# Antibody substitutions against a Brevundimonas phage tail assembly protein

The target, a phage tail assembly protein from Brevundimonas: MSDDAQTAEKKRLTVNVPLDTAIMRGKQEIKSLTLRKPKGGALSGVKTVDLLNLDLVAASKVVPRISSPRITAQEFLDMEAEDCVAVAGEVAAFLLQKRQKVEHGLEA

The starting antibody Fv, with heavy (HC) and light (LC) chains each numbered sequentially: VH: QVQLQESGAGLVKPSETLSLTCGVAGGSIRGYAWSWIRQPPGKGLEWIGEILQGEVTYYNPSLKSRVTISVDTSKSQFSLKLSSVTAADTAVYYCARTPFGRMEPGDDDYWGQGTLVTVSS VL: DIQMTQSPSILSASVGDRVTITCRASQSVYDGLAWYQQKPGKAPTLVIYDASNLQSGVPSRFSGTESGTEFTLTISSLQPDDFATYYCQQDFDHPYTFGQGTKLEIK

The two are predicted to dock like this:
Amino acid sequence: MSDDAQTAEKKRLTVNVPLDTAIMRGKQEIKSLTLRKPKGGALSGVKTVDLLNLDLVAASKVVPRISSPRITAQEFLDMEAEDCVAVAGEVAAFLLQKRQKVEHGLEA
Amino acid sequence: QVQLQESGAGLVKPSETLSLTCGVAGGSIRGYAWSWIRQPPGKGLEWIGEILQGEVTYYNPSLKSRVTISVDTSKSQFSLKLSSVTAADTAVYYCARTPFGRMEPGDDDYWGQGTLVTVSS
Amino acid sequence: DIQMTQSPSILSASVGDRVTITCRASQSVYDGLAWYQQKPGKAPTLVIYDASNLQSGVPSRFSGTESGTEFTLTISSLQPDDFATYYCQQDFDHPYTFGQGTKLEIK
Repeated sequence: MSDDAQTAEKKRLTVNVPLDTAIMRGKQEIKSLTLRKPKGGALSGVKTVDLLNLDLVAASKVVPRISSPRITAQEFLDMEAEDCVAVAGEVAAFLLQKRQKVEHGLEA
Repeated sequence: QVQLQESGAGLVKPSETLSLTCGVAGGSIRGYAWSWIRQPPGKGLEWIGEILQGEVTYYNPSLKSRVTISVDTSKSQFSLKLSSVTAADTAVYYCARTPFGRMEPGDDDYWGQGTLVTVSS
Repeated sequence: DIQMTQSPSILSASVGDRVTITCRASQSVYDGLAWYQQKPGKAPTLVIYDASNLQSGVPSRFSGTESGTEFTLTISSLQPDDFATYYCQQDFDHPYTFGQGTKLEIK
């Protein structure tokens, strides 16, 4: 798959999500989270429909599994709502990037 | 299966830049955290930083102004540059694939064999 | 930075002994703690991840436990292959930090 691989869209494997309000850990501030694309195991015990609907409890179970730096479910739920939604949205986006047919183009 | 191999100059003069490359064989560089760790002779381990396949870097604050980690996916390599070195930077340098979030069953960590870099006049 | 304090620095033991190595974090790292084994001239290898999960291929005589900010690596019946230096590392928060190491020596 030489030149054909160059024409295929690549899936995002990571995303950095800036936080409007930093997570505080004593003197340290977490100003962004980097998430990896979850594998099926990272979704264990969580319904994908809930993630796709931006359910924050569902996101609070997955984000700790895929985040660098690591955060707790409570830290996620204590974030400002707009930051929770931004992070949960990127989790949902990972689930929606199933590879489509080549040649017909998909938006990234 | 995945094999990592450090390469670069083993001797660096003070005030110059230490430059190392880690070749990754037998697996994809995509989707993992790639780290540099160092160990001064006879001493413990120090995390230098990590990169997530060319997008996001995290550096040890003690080294942040001097450190650059980068990825070349076409060559399946990632690199370390540490500027303005002193004798305190003499260490065995390891490249590694390290955990990103929680490990999944069947995941493994991989480390290179390590390469000694000596900073000497 | 989260400081990891290991004890003891050196542990002398005989084949067949039950040994424990302790690592204490200066603040909560939850289960973001790994144990590595390092033999002379070799890179570290992962033994325990997420505080208590045994890495694939590691003998079941190794186990990890946590209580608050204190983490313990236990080897239930020491074998000749287990003599090495052990490091804990927290991977919960940047910068990731290691304990200073515990050298496990044959008595």

All structures and effects on binding described here are computed, not measured.

## HC Glu55Arg, LC Tyr30Phe and LC Tyr96Phe

Q: What happens when CDR-H2 reverses a charge while CDR-L1 and CDR-L3 each lose a hydroxyl?

A: Binding is predicted to be greatly impaired. In the starting design, LC Tyr30 rests against target Thr72, LC Tyr96 grazes target Ser68, and HC Glu55 has no stable partner. The candidate cannot be placed reliably on the target, and no single substitution can be blamed.

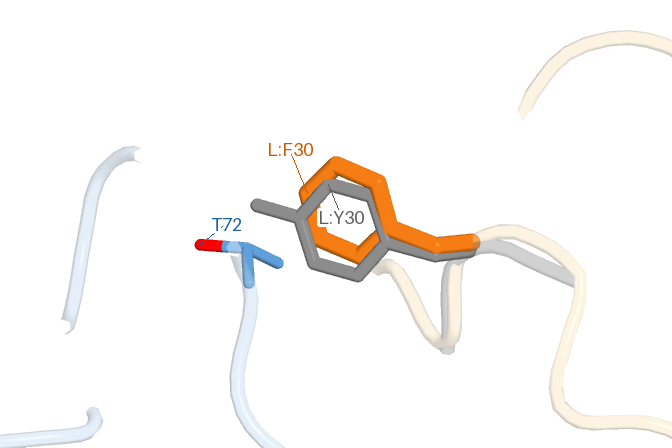
LC Tyr30Phe near target Thr72, overlaid on the earlier pose, with the old side chain gray, the new orange and target residues blue. Here and below, any dashes link polar atoms that lie close in one sampled model; some don't hold up in repeat predictions, and the text doesn't count them.

## LC His94Ser

Q: Can serine stand in for this CDR-L3 histidine?

A: The substitution is predicted to impair binding severely. LC His94 lies against target Pro69, and its backbone hydrogen-bonds to target Gln28. With serine, no dependable complex emerges. Serine offers the same backbone groups, so the missing ring is the likelier cause.

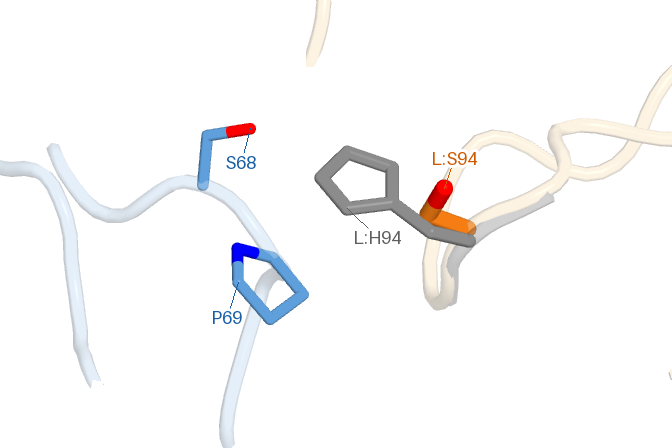
LC His94Ser overlaid on the earlier pose, beside target Ser68 and Pro69.

## HC Leu52Tyr, LC Pro95Asn and LC Tyr96Lys

Q: How does a bulkier CDR-H2 residue fare alongside two polar replacements in CDR-L3?

A: Together they are predicted to impair binding sharply. Beforehand, HC Leu52 packs against target Thr34, while LC Pro95 and LC Tyr96 skim target Gln28 and Ser68, respectively. Crowding or a looser loop could be responsible, but the candidate's placement is too uncertain to tell.

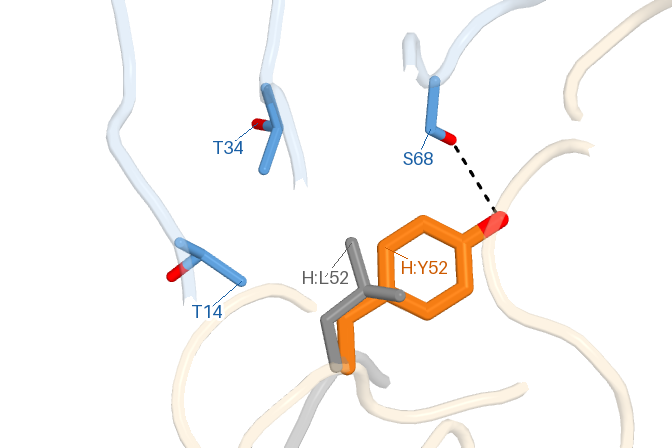
HC Leu52Tyr with target Thr14, Thr34 and Ser68.

## LC Tyr30Ala, LC Asp31Trp and LC Tyr96Trp

Q: What comes of redistributing aromatic bulk across CDR-L1 and CDR-L3?

A: Predicted binding is heavily impaired, with no trustworthy pose. The candidate removes the LC Tyr30 ring that meets target Thr72 and the LC Asp31 charge that pairs with target Arg70. It also enlarges LC Tyr96 near target Ser68. Any of these could contribute.

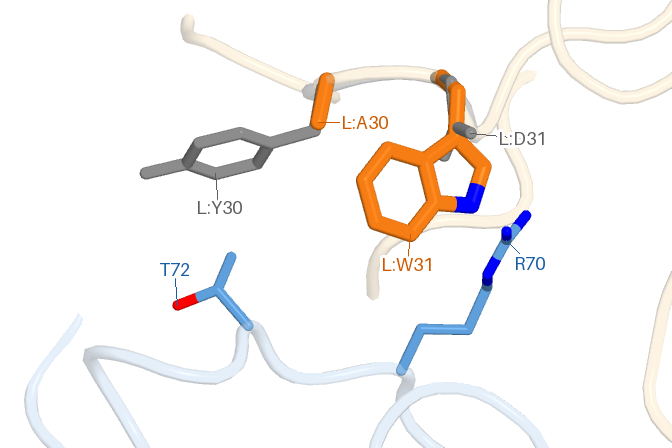
LC Asp31Trp and LC Tyr30Ala overlaid on the earlier pose, near target Arg70 and Thr72.

## LC Asp93Ser

Q: What if a CDR-L3 acid becomes a small, neutral residue?

A: This is predicted to improve binding, and the candidate becomes the current lead. LC Asp93 packs against target Arg25 and forms a salt bridge with it, whereas serine makes a hydrogen bond. Charge pairing seems dispensable here, perhaps because stripping water from a carboxylate costs more than the bridge returns.

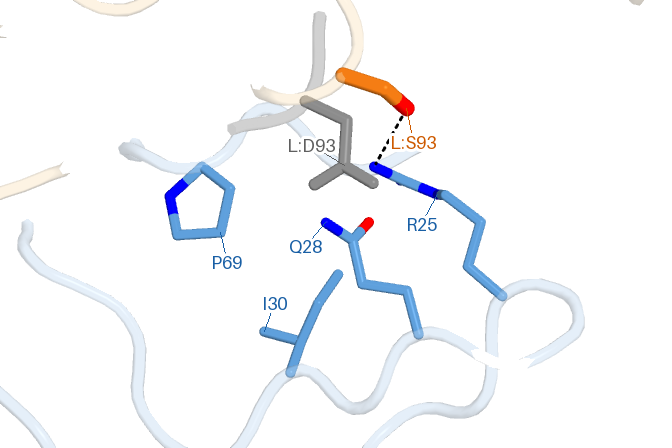
LC Asp93Ser among target Arg25, Gln28, Ile30 and Pro69.

## HC Gln53Asn, HC Phe100Met and HC Arg102Asn

Q: What follows from shortening a CDR-H2 amide while removing a ring and a charge from CDR-H3?

A: The combination is predicted to impair binding greatly. HC Asn53 still engages target Thr14, and HC Asn102 keeps the backbone hydrogen bonds to target Arg36 and Arg65. HC Met100, however, loses the phenylalanine's contacts with target Leu35, Ile66 and Ser67, and HC Leu52 leaves target Thr34. Thinner packing is a plausible cause, though the substitutions are not tested separately.

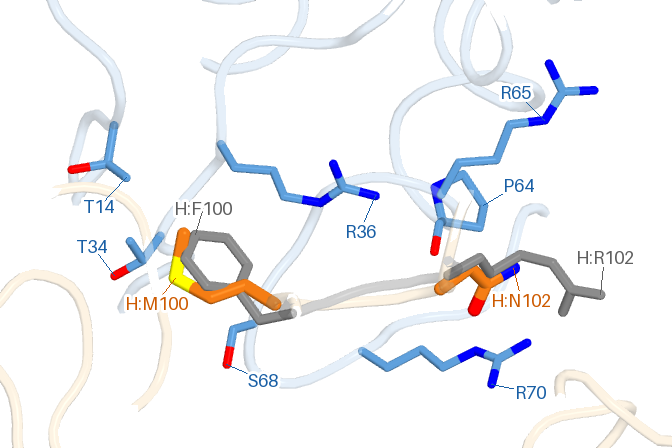
HC Phe100Met and HC Arg102Asn with target Thr34, Arg36, Arg65 and Ser68.

## LC Phe92Lys

Q: How does lysine do in place of this CDR-L3 ring?

A: It is predicted to impair binding drastically, leaving no credible bound arrangement. LC Phe92 nestles against target Arg25, Arg70 and Thr72. Aromatic faces pair well with arginine, whereas lysine probably both loses packing and is repelled by these positive neighbours.

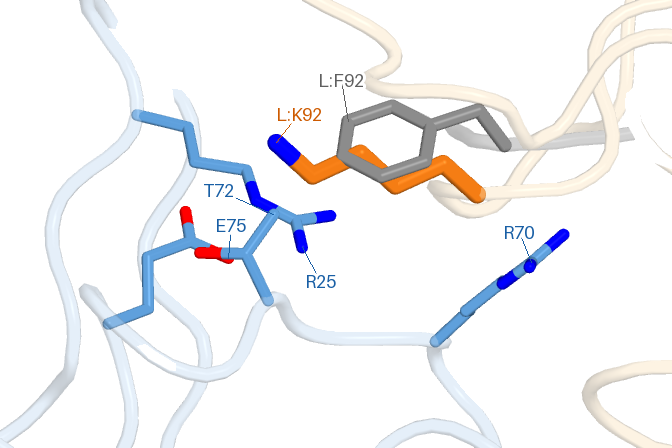
LC Phe92Lys with target Arg25, Arg70, Thr72 and Glu75.

## HC Val56Leu, HC Phe100Ile and LC Phe92Ser

Q: What if both CDR3 loops give up a phenylalanine as a CDR-H2 valine grows?

A: Modelled binding is severely impaired. In the current lead, HC Val56 touches target Asn16, HC Phe100 fits among target Thr14, Thr34 to Arg36 and Ile66 to Ser68, and LC Phe92 covers target Arg25, Arg70 and Thr72. Losing both rings may remove the main anchors, but there is no reliable complex to check.

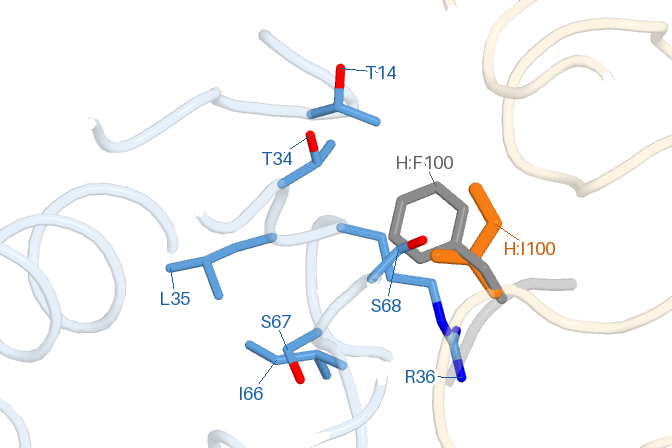
HC Phe100Ile with target Thr14, Thr34 to Arg36 and Ile66 to Ser68.

## HC Phe100Asn, HC Gly101Val and HC Arg102Tyr

Q: What does rewriting three consecutive CDR-H3 residues do?

A: It is predicted to impair binding greatly, and the antibody finds no convincing position. This stretch normally supplies the HC Phe100 ring and backbone hydrogen bonds to target Arg36 and Arg65, with HC Gly101 skimming the surface between. The replacements may spoil both packing and loop shape.

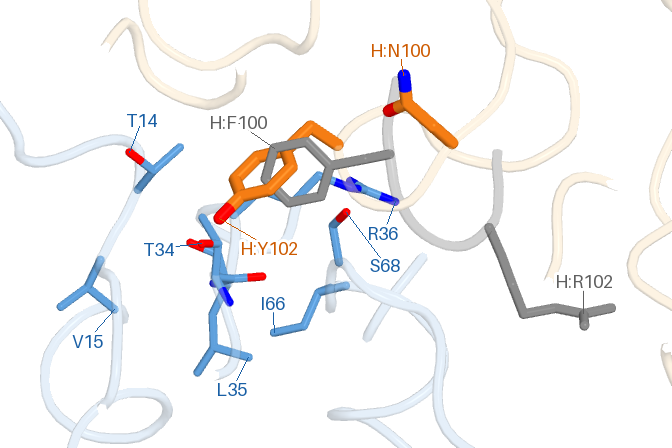
HC Phe100Asn and HC Arg102Tyr overlaid on the earlier pose, near target Thr14, Thr34, Arg36 and Ser68.

## LC Tyr30Asp

Q: How does an acid compare with tyrosine in CDR-L1?

A: Aspartate is predicted to improve binding and joins the current lead. Both side chains contact target Thr72. Elsewhere, HC Tyr58 gains a hydrogen bond to target Thr34, and the LC Phe92 backbone gains one to target Arg25. Negative charge may suit this arginine-rich face, although the local contact does not explain the gain.

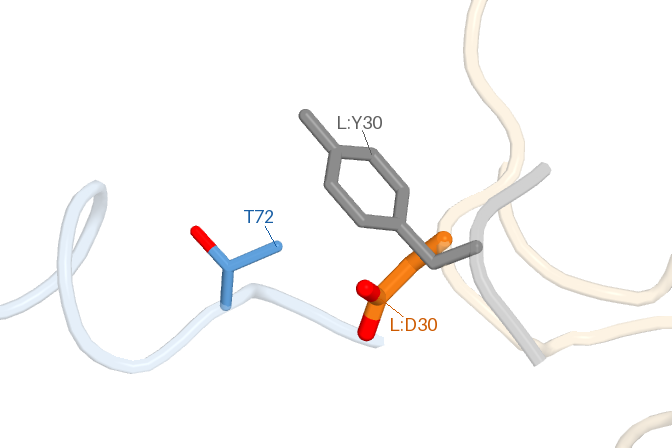
LC Tyr30Asp beside target Thr72.

## HC Gln53Asp, HC Arg102Tyr and HC Glu104Phe

Q: What happens when CDR-H2 gains an acid and two charged CDR-H3 residues turn aromatic?

A: Binding is predicted to be sharply impaired, and the complex cannot be modelled with confidence. In the current lead, HC Gln53 brushes target Leu13 and Thr14, and HC Arg102 bonds through its backbone to target Arg36 and Arg65. HC Glu104 touches target Ala42 and forms a salt bridge with target Arg36. Phenylalanine cannot make that bridge, which may be part of the cost.

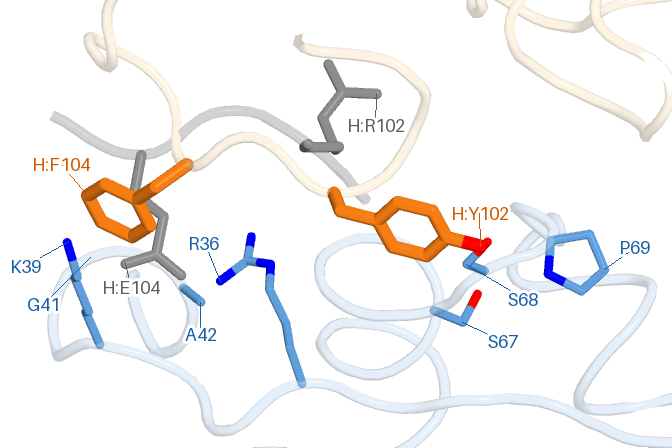
HC Arg102Tyr and HC Glu104Phe overlaid on the earlier pose, near target Arg36, Lys39, Ala42 and Ser67.

## HC Phe100Trp

Q: What does a larger ring do at this CDR-H3 position?

A: Tryptophan is predicted to impair binding. It keeps the phenylalanine's packing partners and even adds hydrogen bonds to the backbone of target Thr34 and Ile66. The contacts therefore do not explain the result, though the extra bulk might strain the fit.

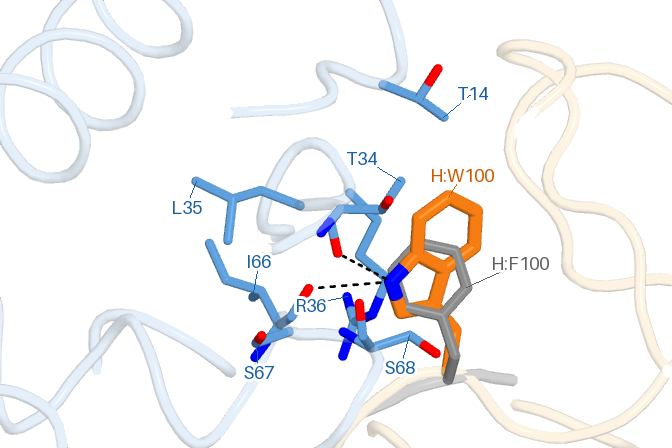
HC Phe100Trp with target Thr14, Thr34 to Arg36 and Ile66 to Ser68.

## HC Leu52Ile, HC Thr98Leu and HC Asp107Glu

Q: How does shifting a side-chain branch in CDR-H2 combine with lengthening two CDR-H3 residues?

A: The set is predicted to improve binding, and all three enter the current lead. HC Ile52 keeps the contact with target Thr34 and adds target Thr14. Nearby, HC Glu55 now hydrogen-bonds to target Thr14 and packs against it and target Val15. Neither CDR-H3 replacement holds a steady contact, although HC Asp107 previously grazed target Lys39. A closer fit of CDR-H2 along the target's strand may explain the shared gain.

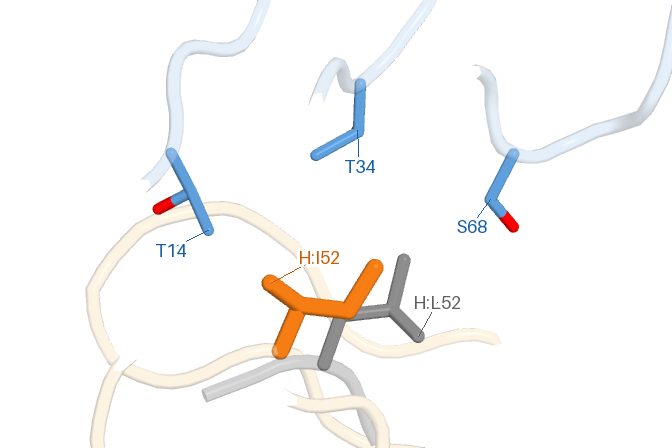
HC Leu52Ile with target Thr14, Thr34 and Ser68.

## HC Gly101Phe

Q: What if this CDR-H3 glycine acquires a ring?

A: The substitution is predicted to impair binding severely. Where glycine makes only glancing contact, phenylalanine presses against target Arg36, Ala42, Arg65 and Ile66, and HC Glu107 gains a salt bridge to target Arg36. But HC Phe100 loses its packing with target Thr14 and Leu35 and its backbone hydrogen bond to target Arg36. The new ring appears to unseat its more valuable neighbour.

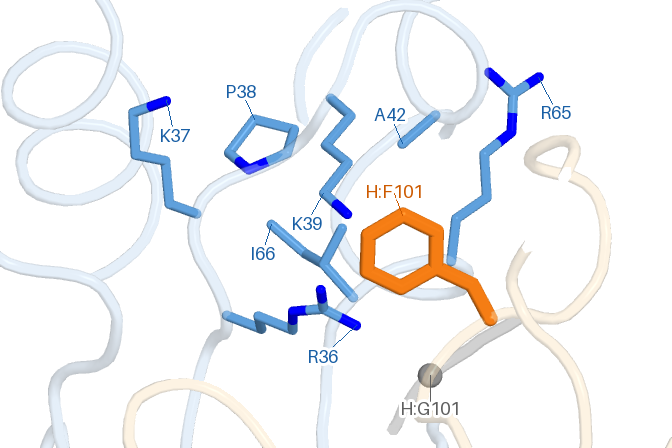
HC Gly101Phe near target Arg36, Ala42, Arg65 and Ile66, with the old binder overlaid on the new pose.

## HC Tyr58Asn, LC Asp50Glu and LC Ser93Trp

Q: What results from removing a CDR-H2 ring, lengthening a CDR-L2 acid and adding a CDR-L3 ring?

A: Binding is predicted to improve, making this candidate the current lead. LC Trp93 trades serine's hydrogen bond for packing against target Arg25 and Gln28, and LC Glu50 preserves the salt bridge to target Arg70. HC Asn58 gives up only faint contacts. Elsewhere, HC Glu50 loses its hydrogen bond to target Ser68, and LC Asp30 leaves target Thr72. The broad indole surface may outweigh these losses, but its contribution is not isolated.

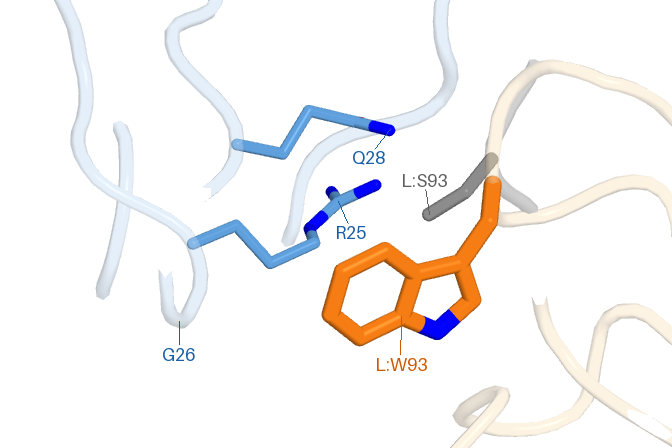
LC Ser93Trp with target Arg25, Gly26 and Gln28.

## HC Phe100Leu

Q: Can an aliphatic side chain do this CDR-H3 ring's job?

A: Leucine is predicted to impair binding greatly. It retains contact with target Arg36 and Ser68 but loses target Thr14, Thr34, Leu35 and Ser67. The HC Ile52 packing and HC Glu55 hydrogen bond with target Thr14 also disappear. Gains elsewhere, including a salt bridge from LC Asp31 to target Arg70, do not compensate. The site seems to need the ring's shape as well as its hydrophobicity.

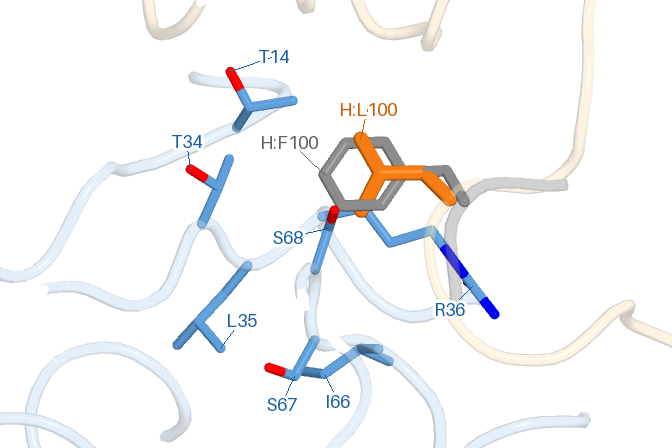
HC Phe100Leu with target Thr14, Thr34 to Arg36 and Ile66 to Ser68.

## HC Arg102Lys

Q: Does it matter which basic residue occupies this CDR-H3 position?

A: Predicted binding is essentially unchanged, so the current lead keeps arginine. Lysine preserves the backbone hydrogen bonds to target Arg36 and Arg65, the packing against the latter, and the like charge near target Arg70. LC Asp30 also regains target Thr72. The swap is probably tolerated because this position works largely through its backbone.

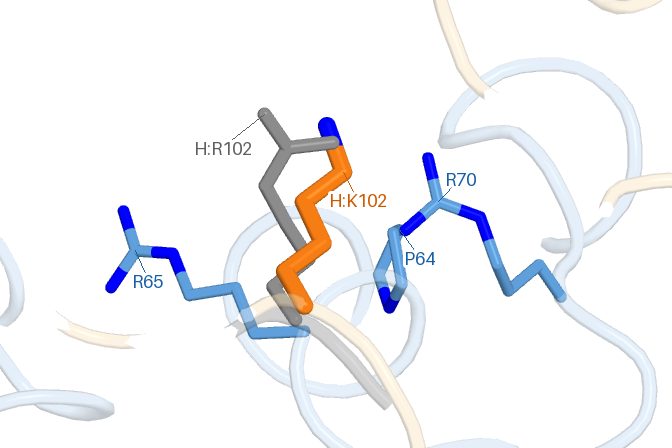
HC Arg102Lys with target Pro64, Arg65 and Arg70.

## The resulting design and what the target wants

The best candidate overall carries HC Leu52Ile, Tyr58Asn, Thr98Leu and Asp107Glu, with LC Tyr30Asp, Asp50Glu and Asp93Trp. It is predicted to bind far better than the start, through a confidently modelled interface.

Its sequence: VH: QVQLQESGAGLVKPSETLSLTCGVAGGSIRGYAWSWIRQPPGKGLEWIGEIIQGEVTNYNPSLKSRVTISVDTSKSQFSLKLSSVTAADTAVYYCARLPFGRMEPGEDDYWGQGTLVTVSS VL: DIQMTQSPSILSASVGDRVTITCRASQSVDDGLAWYQQKPGKAPTLVIYEASNLQSGVPSRFSGTESGTEFTLTISSLQPDDFATYYCQQDFWHPYTFGQGTKLEIK

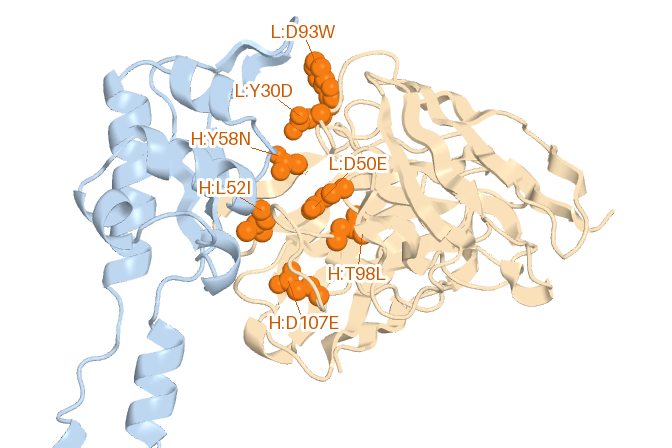
The whole final complex, with the target pale blue, the binder pale orange and side chains that differ from the start as orange spheres.

The predictions favor a CDR-H3 anchored by HC Phe100, which spans target Thr14, Thr34 to Arg36, Ser67 and Ser68. Next to it, they favor glycine at HC 101 and either arginine or lysine at HC 102, with the loop's backbone bonding to target Arg36, Arg65 and Arg70. HC Ile52 and HC Glu55 extend the interface along the target's strands.

On the light chain, they favor rings at LC 92 and LC 94, against target Arg25, Pro69 and Arg70, and aspartate over tyrosine at LC 30. Acids at LC 50 and LC 91 pair with target Arg70. LC 93 does well with a neutral residue, either serine or, in combination with other substitutions, tryptophan.

The predictions argue against enlarging HC Phe100 or making it aliphatic, adding bulk at HC Gly101, putting positive charge at LC 92, or shrinking LC His94. Extra contacts are not expected to help when they disturb the central phenylalanine's fit.